Engineer: How does a helical binder cover a surface where exposed aromatic and aliphatic side chains lie among charged groups and loop backbone? It has to bury the greasy parts without stranding the polar ones. That is the problem on this pentapeptide repeat-containing protein from Oscillatoriales.

The target sequence is: MKPPETSANSILMSPRELLDRYAAGKRGFIGVNLQCADLRGAVLKDILLWQANLKSANLSGADLSNAHLFANLIQTNLSGADLSSAKLIYADLRKADLTRAKLFKTNLKGADLRGADLRGAKLIYTNLDGANLKGANLKGVILFAVNLNQANLVGTDLSETTLIKTDTRYTILSESEENQDIKY

The starting minibinder, 63 residues long, is: MVKELYEKFANEVRSGELTFFDGVVVLSERIEEAVKDMSYGEQKQVWTILASKVRKFQQELEQ

Predicted structure:
Amino acid sequence: MKPPETSANSILMSPRELLDRYAAGKRGFIGVNLQCADLRGAVLKDILLWQANLKSANLSGADLSNAHLFANLIQTNLSGADLSSAKLIYADLRKADLTRAKLFKTNLKGADLRGADLRGAKLIYTNLDGANLKGANLKGVILFAVNLNQANLVGTDLSETTLIKTDTRYTILSESEENQDIKY
Amino acid sequence: MVKELYEKFANEVRSGELTFFDGVVVLSERIEEAVKDMSYGEQKQVWTILASKVRKFQQELEQ
């Protein structure tokens, strides 16, 4: 899949420029192009990254607590990142590496997590309402008090996933359920 | 209602009642509540339009 024409022509913001402005107190980075950026271990608490392009960026171990990430996070490395209380409403996280990420009180409503790797992630009070987890890897994960209403888990293997205080009565678990709401 | 919430946000920031950042946080909370009964596709469209408007507003403030 090709990136959108507008993002292919967008001026790339270097990690140094981002971090310098953040250290100076700027938090609003709406629409910035951070594709392939090396931001390993960066402290980016409370950052506003609406419509940012973070495709293939490396944010492993970053502090993104309370961040606002309605953003392109396709194939982003978020392994070990702190996403506690972050808002990723309708974020594109296809094939993202979320292994060992902290997802405490993280809002992933409507997020696209197809093919994402969540092994070792901590999903505690996480909102996955309407999220698409088709093909995501949840092996060995504990879901504690997670909102899975209308989440699509077709093709996930839940046999190695522990659900505590987590209701699946309204979760899409089969292809027949998935097909019933195509016209939403 | 979404248009009205955006205009309220813009006025609160222009008047100095809220910083830009605090205004965006408050706006996002108001929008989440306002669109909760729309389809997921409609909600995503609202967020996309809203984000574009807020981006333009930020650019105007920085000039």
């Amino acid at each position: 899949m090709k990136p959108p024409e507008t993002s292919a022509n967008s001026i790339l913001m270097s990690p140094r420029e981002l971090l310098d402005r953040y250290a100076a107190g700027k938090r609003g980075f709406i629409g910035v192009n951070l594709q392939c950026a090396d931001l390993r271990g960066a402290v980016l608490k409370d950052i506003l990254l609406w419509q940012a392009n973070l495709k293939s960026a490396n944010l492993s171990g970053a502090d993104l607590s309370n961040a606002h990430l309605f953003a392109n996070l396709i194939q982003t490395n978020l392994s070990g990142a702190d996403l506690s209380s972050a808002k990723l409403i309708y974020a594109d996280l296809r094939k993202a590496d979320l292994t060992r990420a902290k997802l405490f009180k993280t809002n992933l409503k409507g997020a696209d997590l197809r093919g994402a790797d969540l092994r070792g992630a901590k999903l505690i009070y996480t909102n996955l309402d309407g999220a698409n987890l088709k093909g995501a890897n949840l092996k060995g994960v504990i879901l504690f008090a997670v909102n899975l209403n209308q989440a699509n888990l077709v093709g996930t293997d839940l046999s190695e996933t522990t659900l505590i205080k987590t209701d699946t009565r309204y979760t899409i678990l089969s292809e027949s359920e998935e097909n019933q709401d195509i016209k939403y | 209602m979404v248009k009205e919430l955006y205009e309220k946000f813009a006025n609160e920031v222009r008047s100095g009642e809220l910083t830009f950042f605090d205004g965006v946080v408050v706006l996002s909370e108001r929008i989440e509540e306002a669109v909760k009964d729309m389809s997921y596709g409609e909600q995503k469209q609202v967020w996309t339009i809203l984000a574009s408007k807020v981006r333009k507003f930020q650019q105007e403030l920085e000039q």

Analyst: Its second and third helices lie across the target's loops. Every structure and binding change here is computed rather than measured, reflecting how a structure prediction model rates each interface. Each candidate is compared with the parent, the best design so far.

Engineer: Say we engineer Y to F at position 40, A to G at position 51 and R to M at position 55 into the binder. Gain, loss, or no real change?

Analyst: A large predicted loss. In the parent's third helix, Y40 hydrogen-bonds to target D129, A51 rests against target W50, Q51 and F70, and R55 bonds to the backbone of target G31. The changes remove both hydrogen-bonding groups and a methyl. The candidate cannot be placed reliably, and no single change can be blamed.

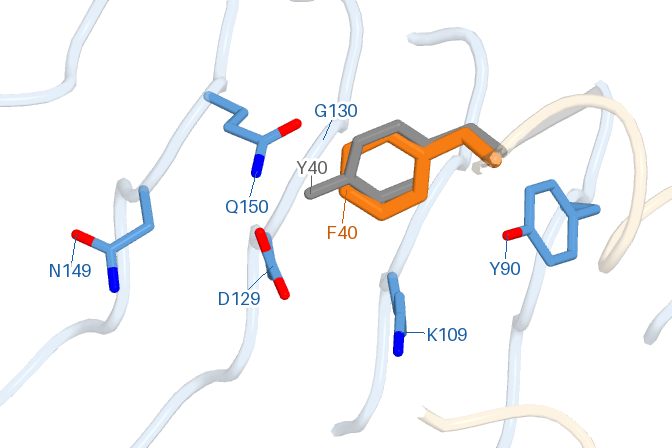
Y to F at position 40 is shown near target K109, D129 and Q150, with the old side chain gray, the new one orange and target residues blue. The close-ups each come from a single predicted structure, whose polar contacts are dashed; the text follows the consensus of the predictions, so the two can differ.

Engineer: Would a candidate with only R to Q at position 55 outcompete the parent?

Analyst: No, it is predicted to lose. Glutamine still meets target I30 and bonds to its backbone, but gives up target G31, while binder E32 slips off target I89. The shorter side chain may cover this loop less well in this parent.

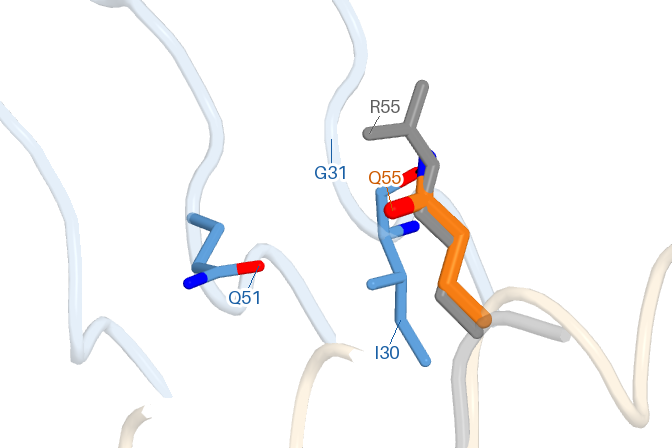
R to Q at position 55 is shown with target I30, G31 and Q51.

Engineer: Could E to K at position 17, F to K at position 21 and R to Q at position 55 cost the binder some of its grip?

Analyst: No, the modelled grip tightens greatly, and this becomes the parent. Binder K17, in a loop, has no lasting contact. On the second helix, K21 keeps phenylalanine's contacts with target R27 and D46 and adds L48, while Q55 lies against target I30 and G31. Binder F20, L27 and S52 gain contacts with target G28, W50 and Q51 respectively, though binder L50 leaves W50 and Q58 loses its bond to G28. Since Q55 alone loses, one or both lysines probably matter, perhaps through positive charge near target D46.

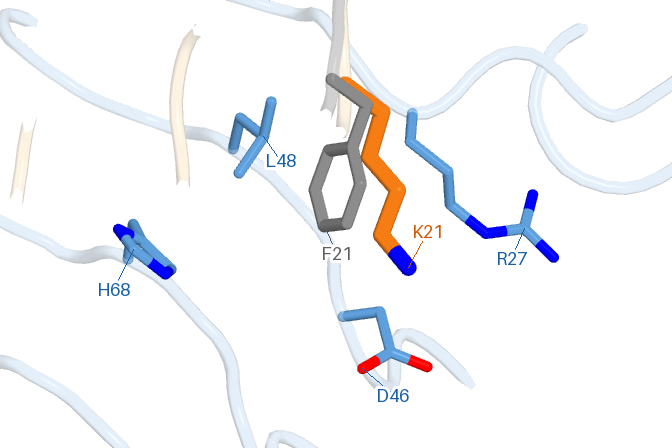
F to K at position 21 is shown with target R27, D46, L48 and H68.

Engineer: Say whether V to T at position 35 raises binding.

Analyst: It doesn't; it lowers predicted binding. Neither residue at this second-helix position steadily touches the target, and binder Y40 even gains a contact with target K109, so the contacts don't explain the loss.

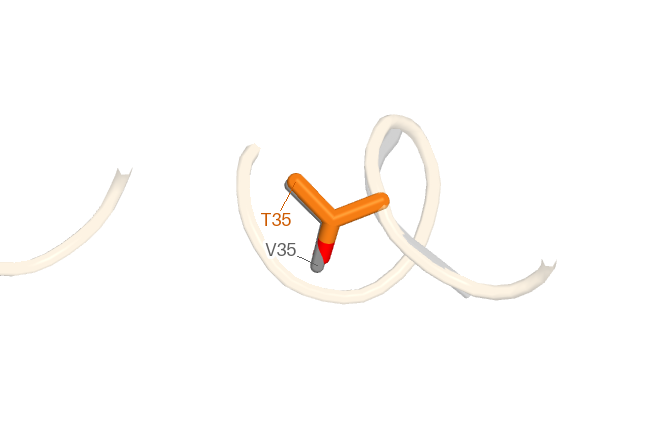
V to T at position 35 is shown, with no target residue near enough to draw.

Engineer: Say we put in E to R at position 62. Gain, loss, or no real change?

Analyst: A large computed loss. E62, near the end of the binder's third helix, forms a salt bridge with target K26. Arginine would turn that attraction into repulsion, which may be why no dependable binding arrangement emerges.

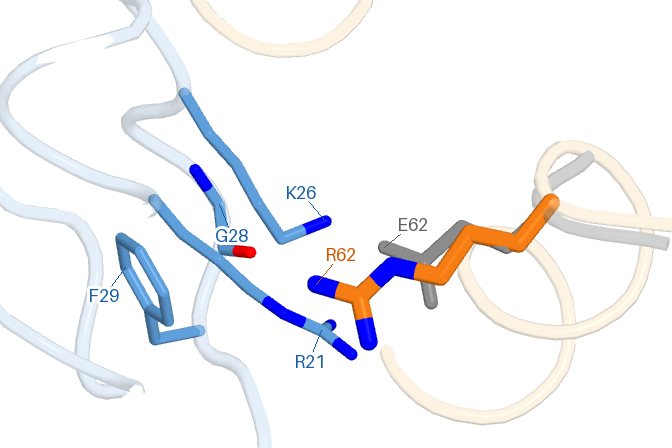
E to R at position 62 is laid onto the parent's pose beside target R21, K26, G28 and F29.

Engineer: Would Q to N at position 58 let the binder outcompete the parent?

Analyst: No, it is expected to lose badly. From the third helix, the parent's Q58 hydrogen-bonds to the backbone of target F29 and I30 and leans on I30. Asparagine only grazes I30. It offers the same amide, but with one methylene less it apparently cannot reach the backbone.

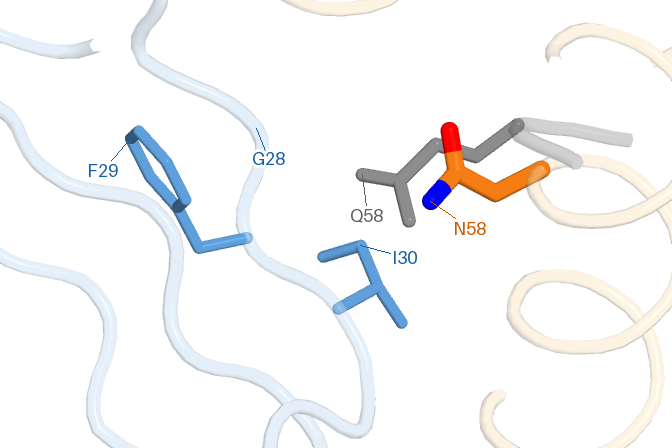
Q to N at position 58 is shown with target G28, F29 and I30.

Engineer: Could A to W at position 51 cost the binder some grip?

Analyst: Yes, the predicted grip loosens sharply, and the binder's placement becomes uncertain. The alanine methyl nestles against target W50, Q51 and F70. Aromatic neighbours can welcome another ring, but here there is probably no room for one.

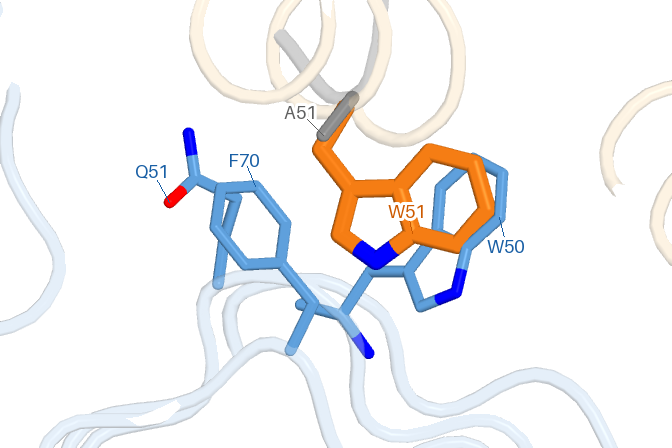
A to W at position 51 is laid onto the parent's pose beside target W50, Q51 and F70.

Engineer: Say whether Q to D at position 43, T to R at position 48 and A to G at position 51 together raise binding.

Analyst: They don't; predicted binding is about flat, so the parent stays. On the third helix, D43 keeps the hydrogen bond to target Y90 and turns the one to K109 into a salt bridge. Binder position 48 only brushes the target either way, and G51 loses alanine's close packing. Binder S28, I31 and Y40 pick up contacts, so gains and losses may cancel.

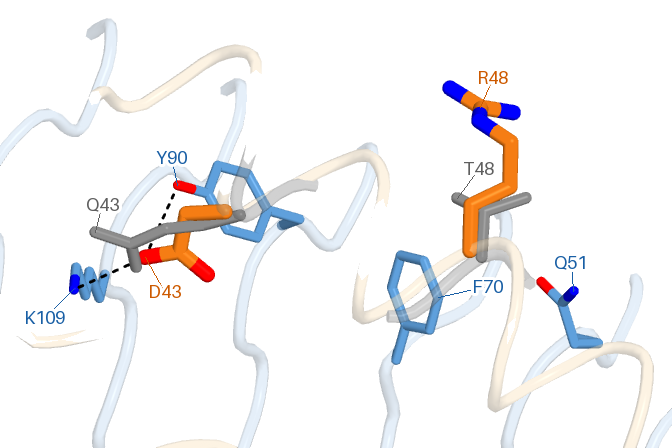
Q to D at position 43 and T to R at position 48 are shown with target Q51, F70, Y90 and K109.

Engineer: Say we engineer in V to A at position 2. Gain, loss, or no real change?

Analyst: A predicted gain, and this candidate becomes the parent. Position 2 is on the binder's first helix, where neither residue keeps contact with the target. The contacts offer no explanation, so any effect is presumably indirect.

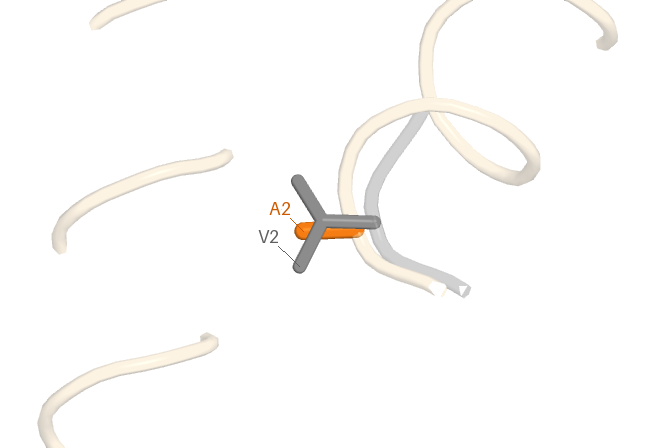
V to A at position 2 is shown, with no target residue close enough to appear.

Engineer: Would L to I at position 27, E to M at position 32 and E to D at position 62 beat the parent?

Analyst: No, that candidate is predicted to lose heavily, with no trustworthy placement. On the parent's second helix, L27 touches target W50, and E32 pairs with target K87 and rests on I89. Isoleucine changes the shape, methionine removes the charge, and aspartate shortens the reach toward target K26. Any of these could contribute.

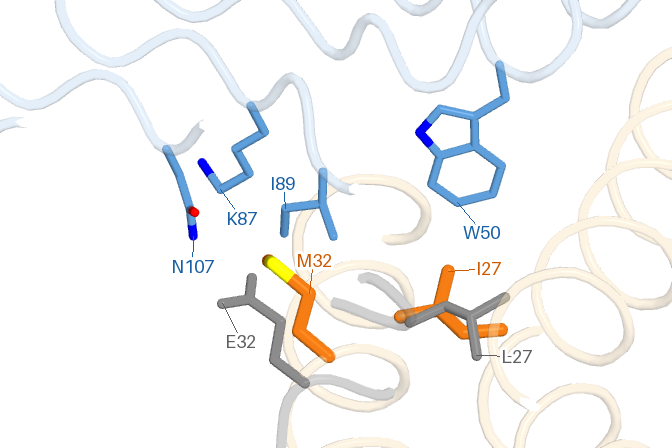
E to M at position 32 and L to I at position 27 are shown with target W50, K87 and I89.

Engineer: Could V to M at position 24 weaken the binder's hold?

Analyst: Yes, the modelled hold weakens greatly. V24, on the second helix, fits against target L48 and W50. Methionine keeps both and reaches target I30, and binder S28 and I31 gain contacts. But binder S52 loses its bond to target Q51, and V54 leaves target W50. The longer side chain may shift how the third helix sits.

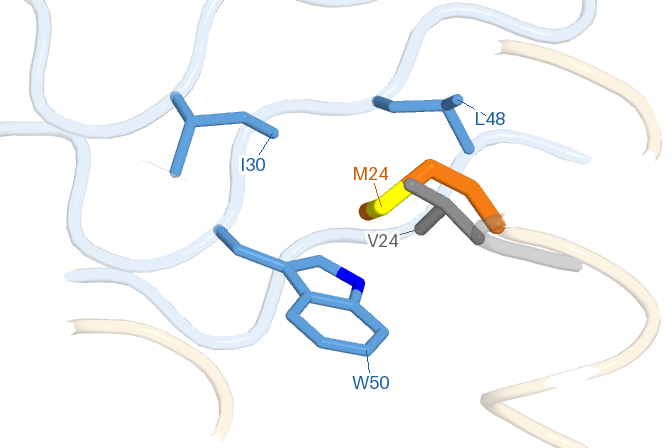
V to M at position 24 is shown with target I30, L48 and W50.

Engineer: Say whether Y to D at position 40, A to G at position 51 and S to T at position 52 raise binding.

Analyst: They don't; computed binding falls. Binder D40 engages target Y90 but abandons tyrosine's contacts with target D129, G130 and Q150, perhaps because the two carboxylates repel. Binder G51 and T52 only skim the surface, and the hydrogen bond from position 52 to target Q51 goes. Other contacts shift both ways, and the individual effects cannot be separated.

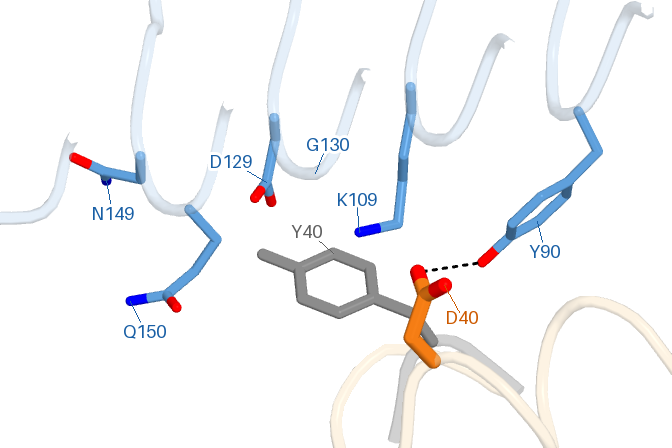
Y to D at position 40 is shown with target Y90, D129, G130 and Q150.

Engineer: Say we introduce K to R at position 44. Gain, loss, or no real change?

Analyst: No real change is predicted, and the parent stays. Both side chains extend from the third helix to lie against target Y90, and arginine also touches target M1. Either long, positive residue seems to serve.

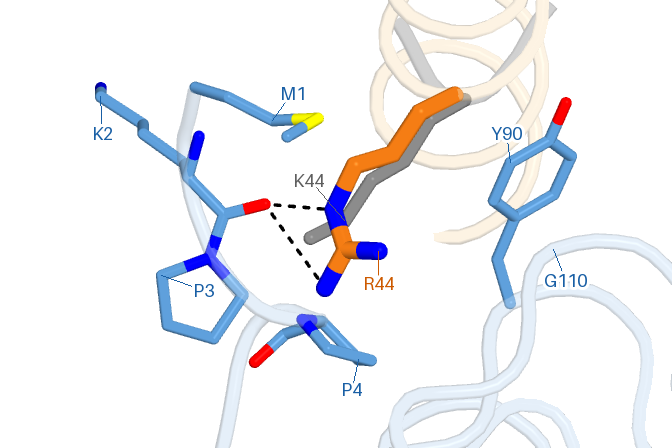
K to R at position 44 is shown with target M1, Y90 and G110.

Engineer: Would a candidate with K to R at position 44, A to Y at position 51 and S to H at position 52 outcompete the parent?

Analyst: No, it is expected to lose by a wide margin, and its position on the target is unresolved. R44 alone is neutral, which points to the other changes. Tyrosine probably crowds target W50 and F70 where alanine fits, echoing the tryptophan result, and histidine may not preserve serine's bond to target Q51.

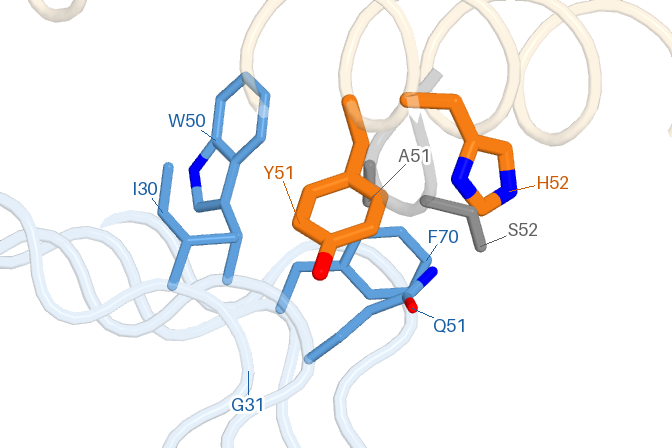
A to Y at position 51 and S to H at position 52 are shown with target W50, Q51 and F70.

Engineer: Could L to Y at position 27, W to I at position 47 and T to I at position 48 cost some grip?

Analyst: Yes, the predicted grip is far looser, with no reliable complex to inspect. The parent's W47, on the third helix, spans target W50, F70, I89 and Y90, an area isoleucine is unlikely to cover. Tyrosine could also crowd target W50, while binder T48 has little contact to lose. None of these changes is isolated.

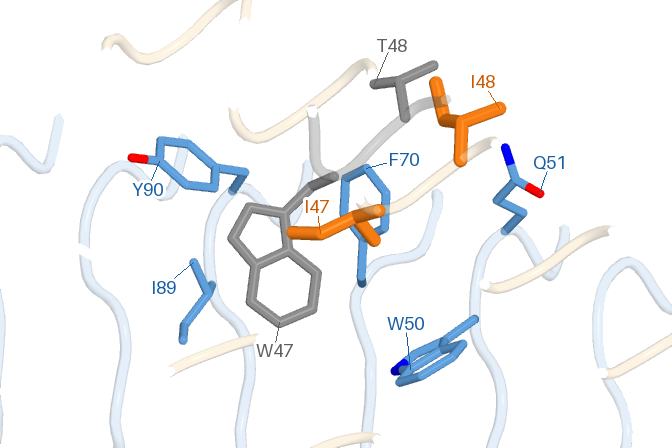
W to I at position 47 and T to I at position 48 are shown with target W50, F70, I89 and Y90.

Engineer: Say whether F to Y at position 20, K to R at position 21 and I to E at position 31 raise binding.

Analyst: They don't; predicted binding drops steeply, leaving the docking uncertain. On the parent's second helix, F20 meets target G28 and I30, K21 meets target R27 and L48, and I31 grazes target W50. The new hydroxyl, bulkier cation or carboxylate could each be awkward there, and the cause remains open.

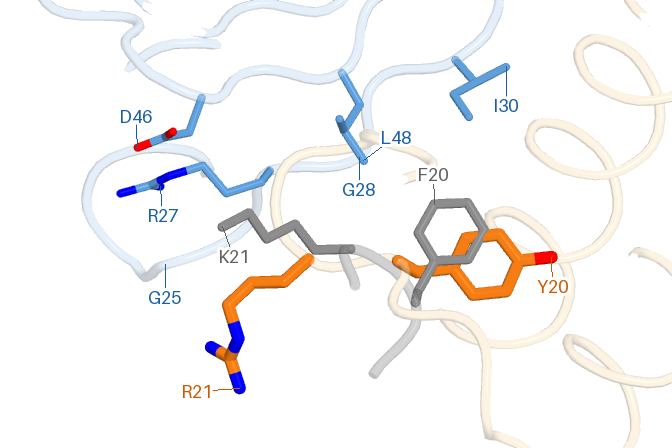
K to R at position 21 and F to Y at position 20 are laid onto the parent's pose beside target R27, G28, I30 and L48.

Engineer: Say we engineer in Q to L at position 43. Gain, loss, or no real change?

Analyst: A large predicted loss, with no clear bound arrangement. Binder Q43 hydrogen-bonds to target Y90 and K109, which leucine's side chain cannot do. Aspartate keeps both partners in the earlier, evenly matched candidate, suggesting that this position needs a hydrogen-bond acceptor.

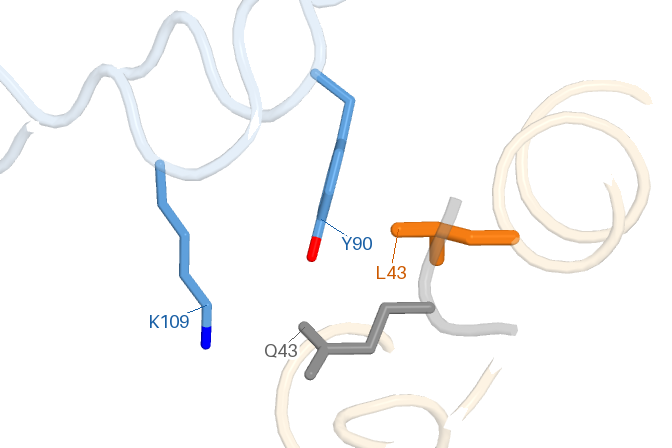
Q to L at position 43 is shown with target Y90 and K109.

Engineer: Which design comes out best overall?

Analyst: The one carrying V to A at position 2, E to K at position 17, F to K at position 21 and R to Q at position 55. Its predicted binding is far better than the starting design's, and its interface is modelled with confidence.

Its sequence is: MAKELYEKFANEVRSGKLTFKDGVVVLSERIEEAVKDMSYGEQKQVWTILASKVQKFQQELEQ

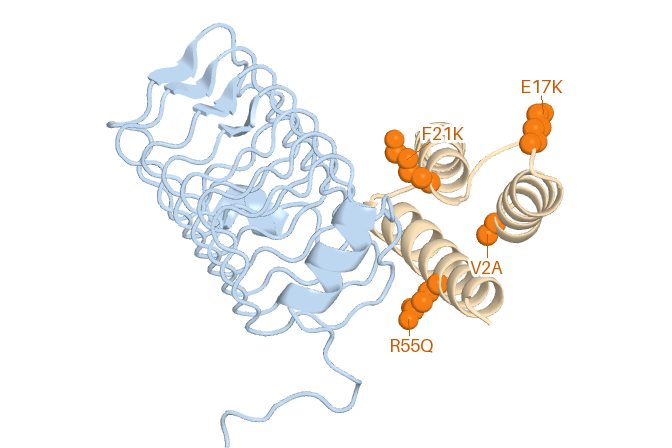
The whole final complex is shown with the target pale blue, the binder pale orange and the side chains that differ from the start as orange spheres.

Engineer: So what does this target want from a binder?

Analyst: The predictions favor a closely fitted hydrophobic centre around target W50 and F70, with compact side chains at binder positions 24 and 51. The binder's broad W47 and nonpolar F20 and L27 extend that patch, with K21 alongside, though these are only varied in combinations.

Around the centre, they favor polar groups with matching charge and reach: an acceptor at binder position 43 for target Y90 and K109, glutamine at 58 for the backbone at target I30, and glutamate at 62 for target K26. Binder E32 facing target K87, Y40 facing target D129 and S52 facing target Q51 fit that pattern on less direct evidence. The things to avoid are extra bulk at 24 or 51, a greasy residue at 43, a shorter amide at 58 and a positive charge at 62.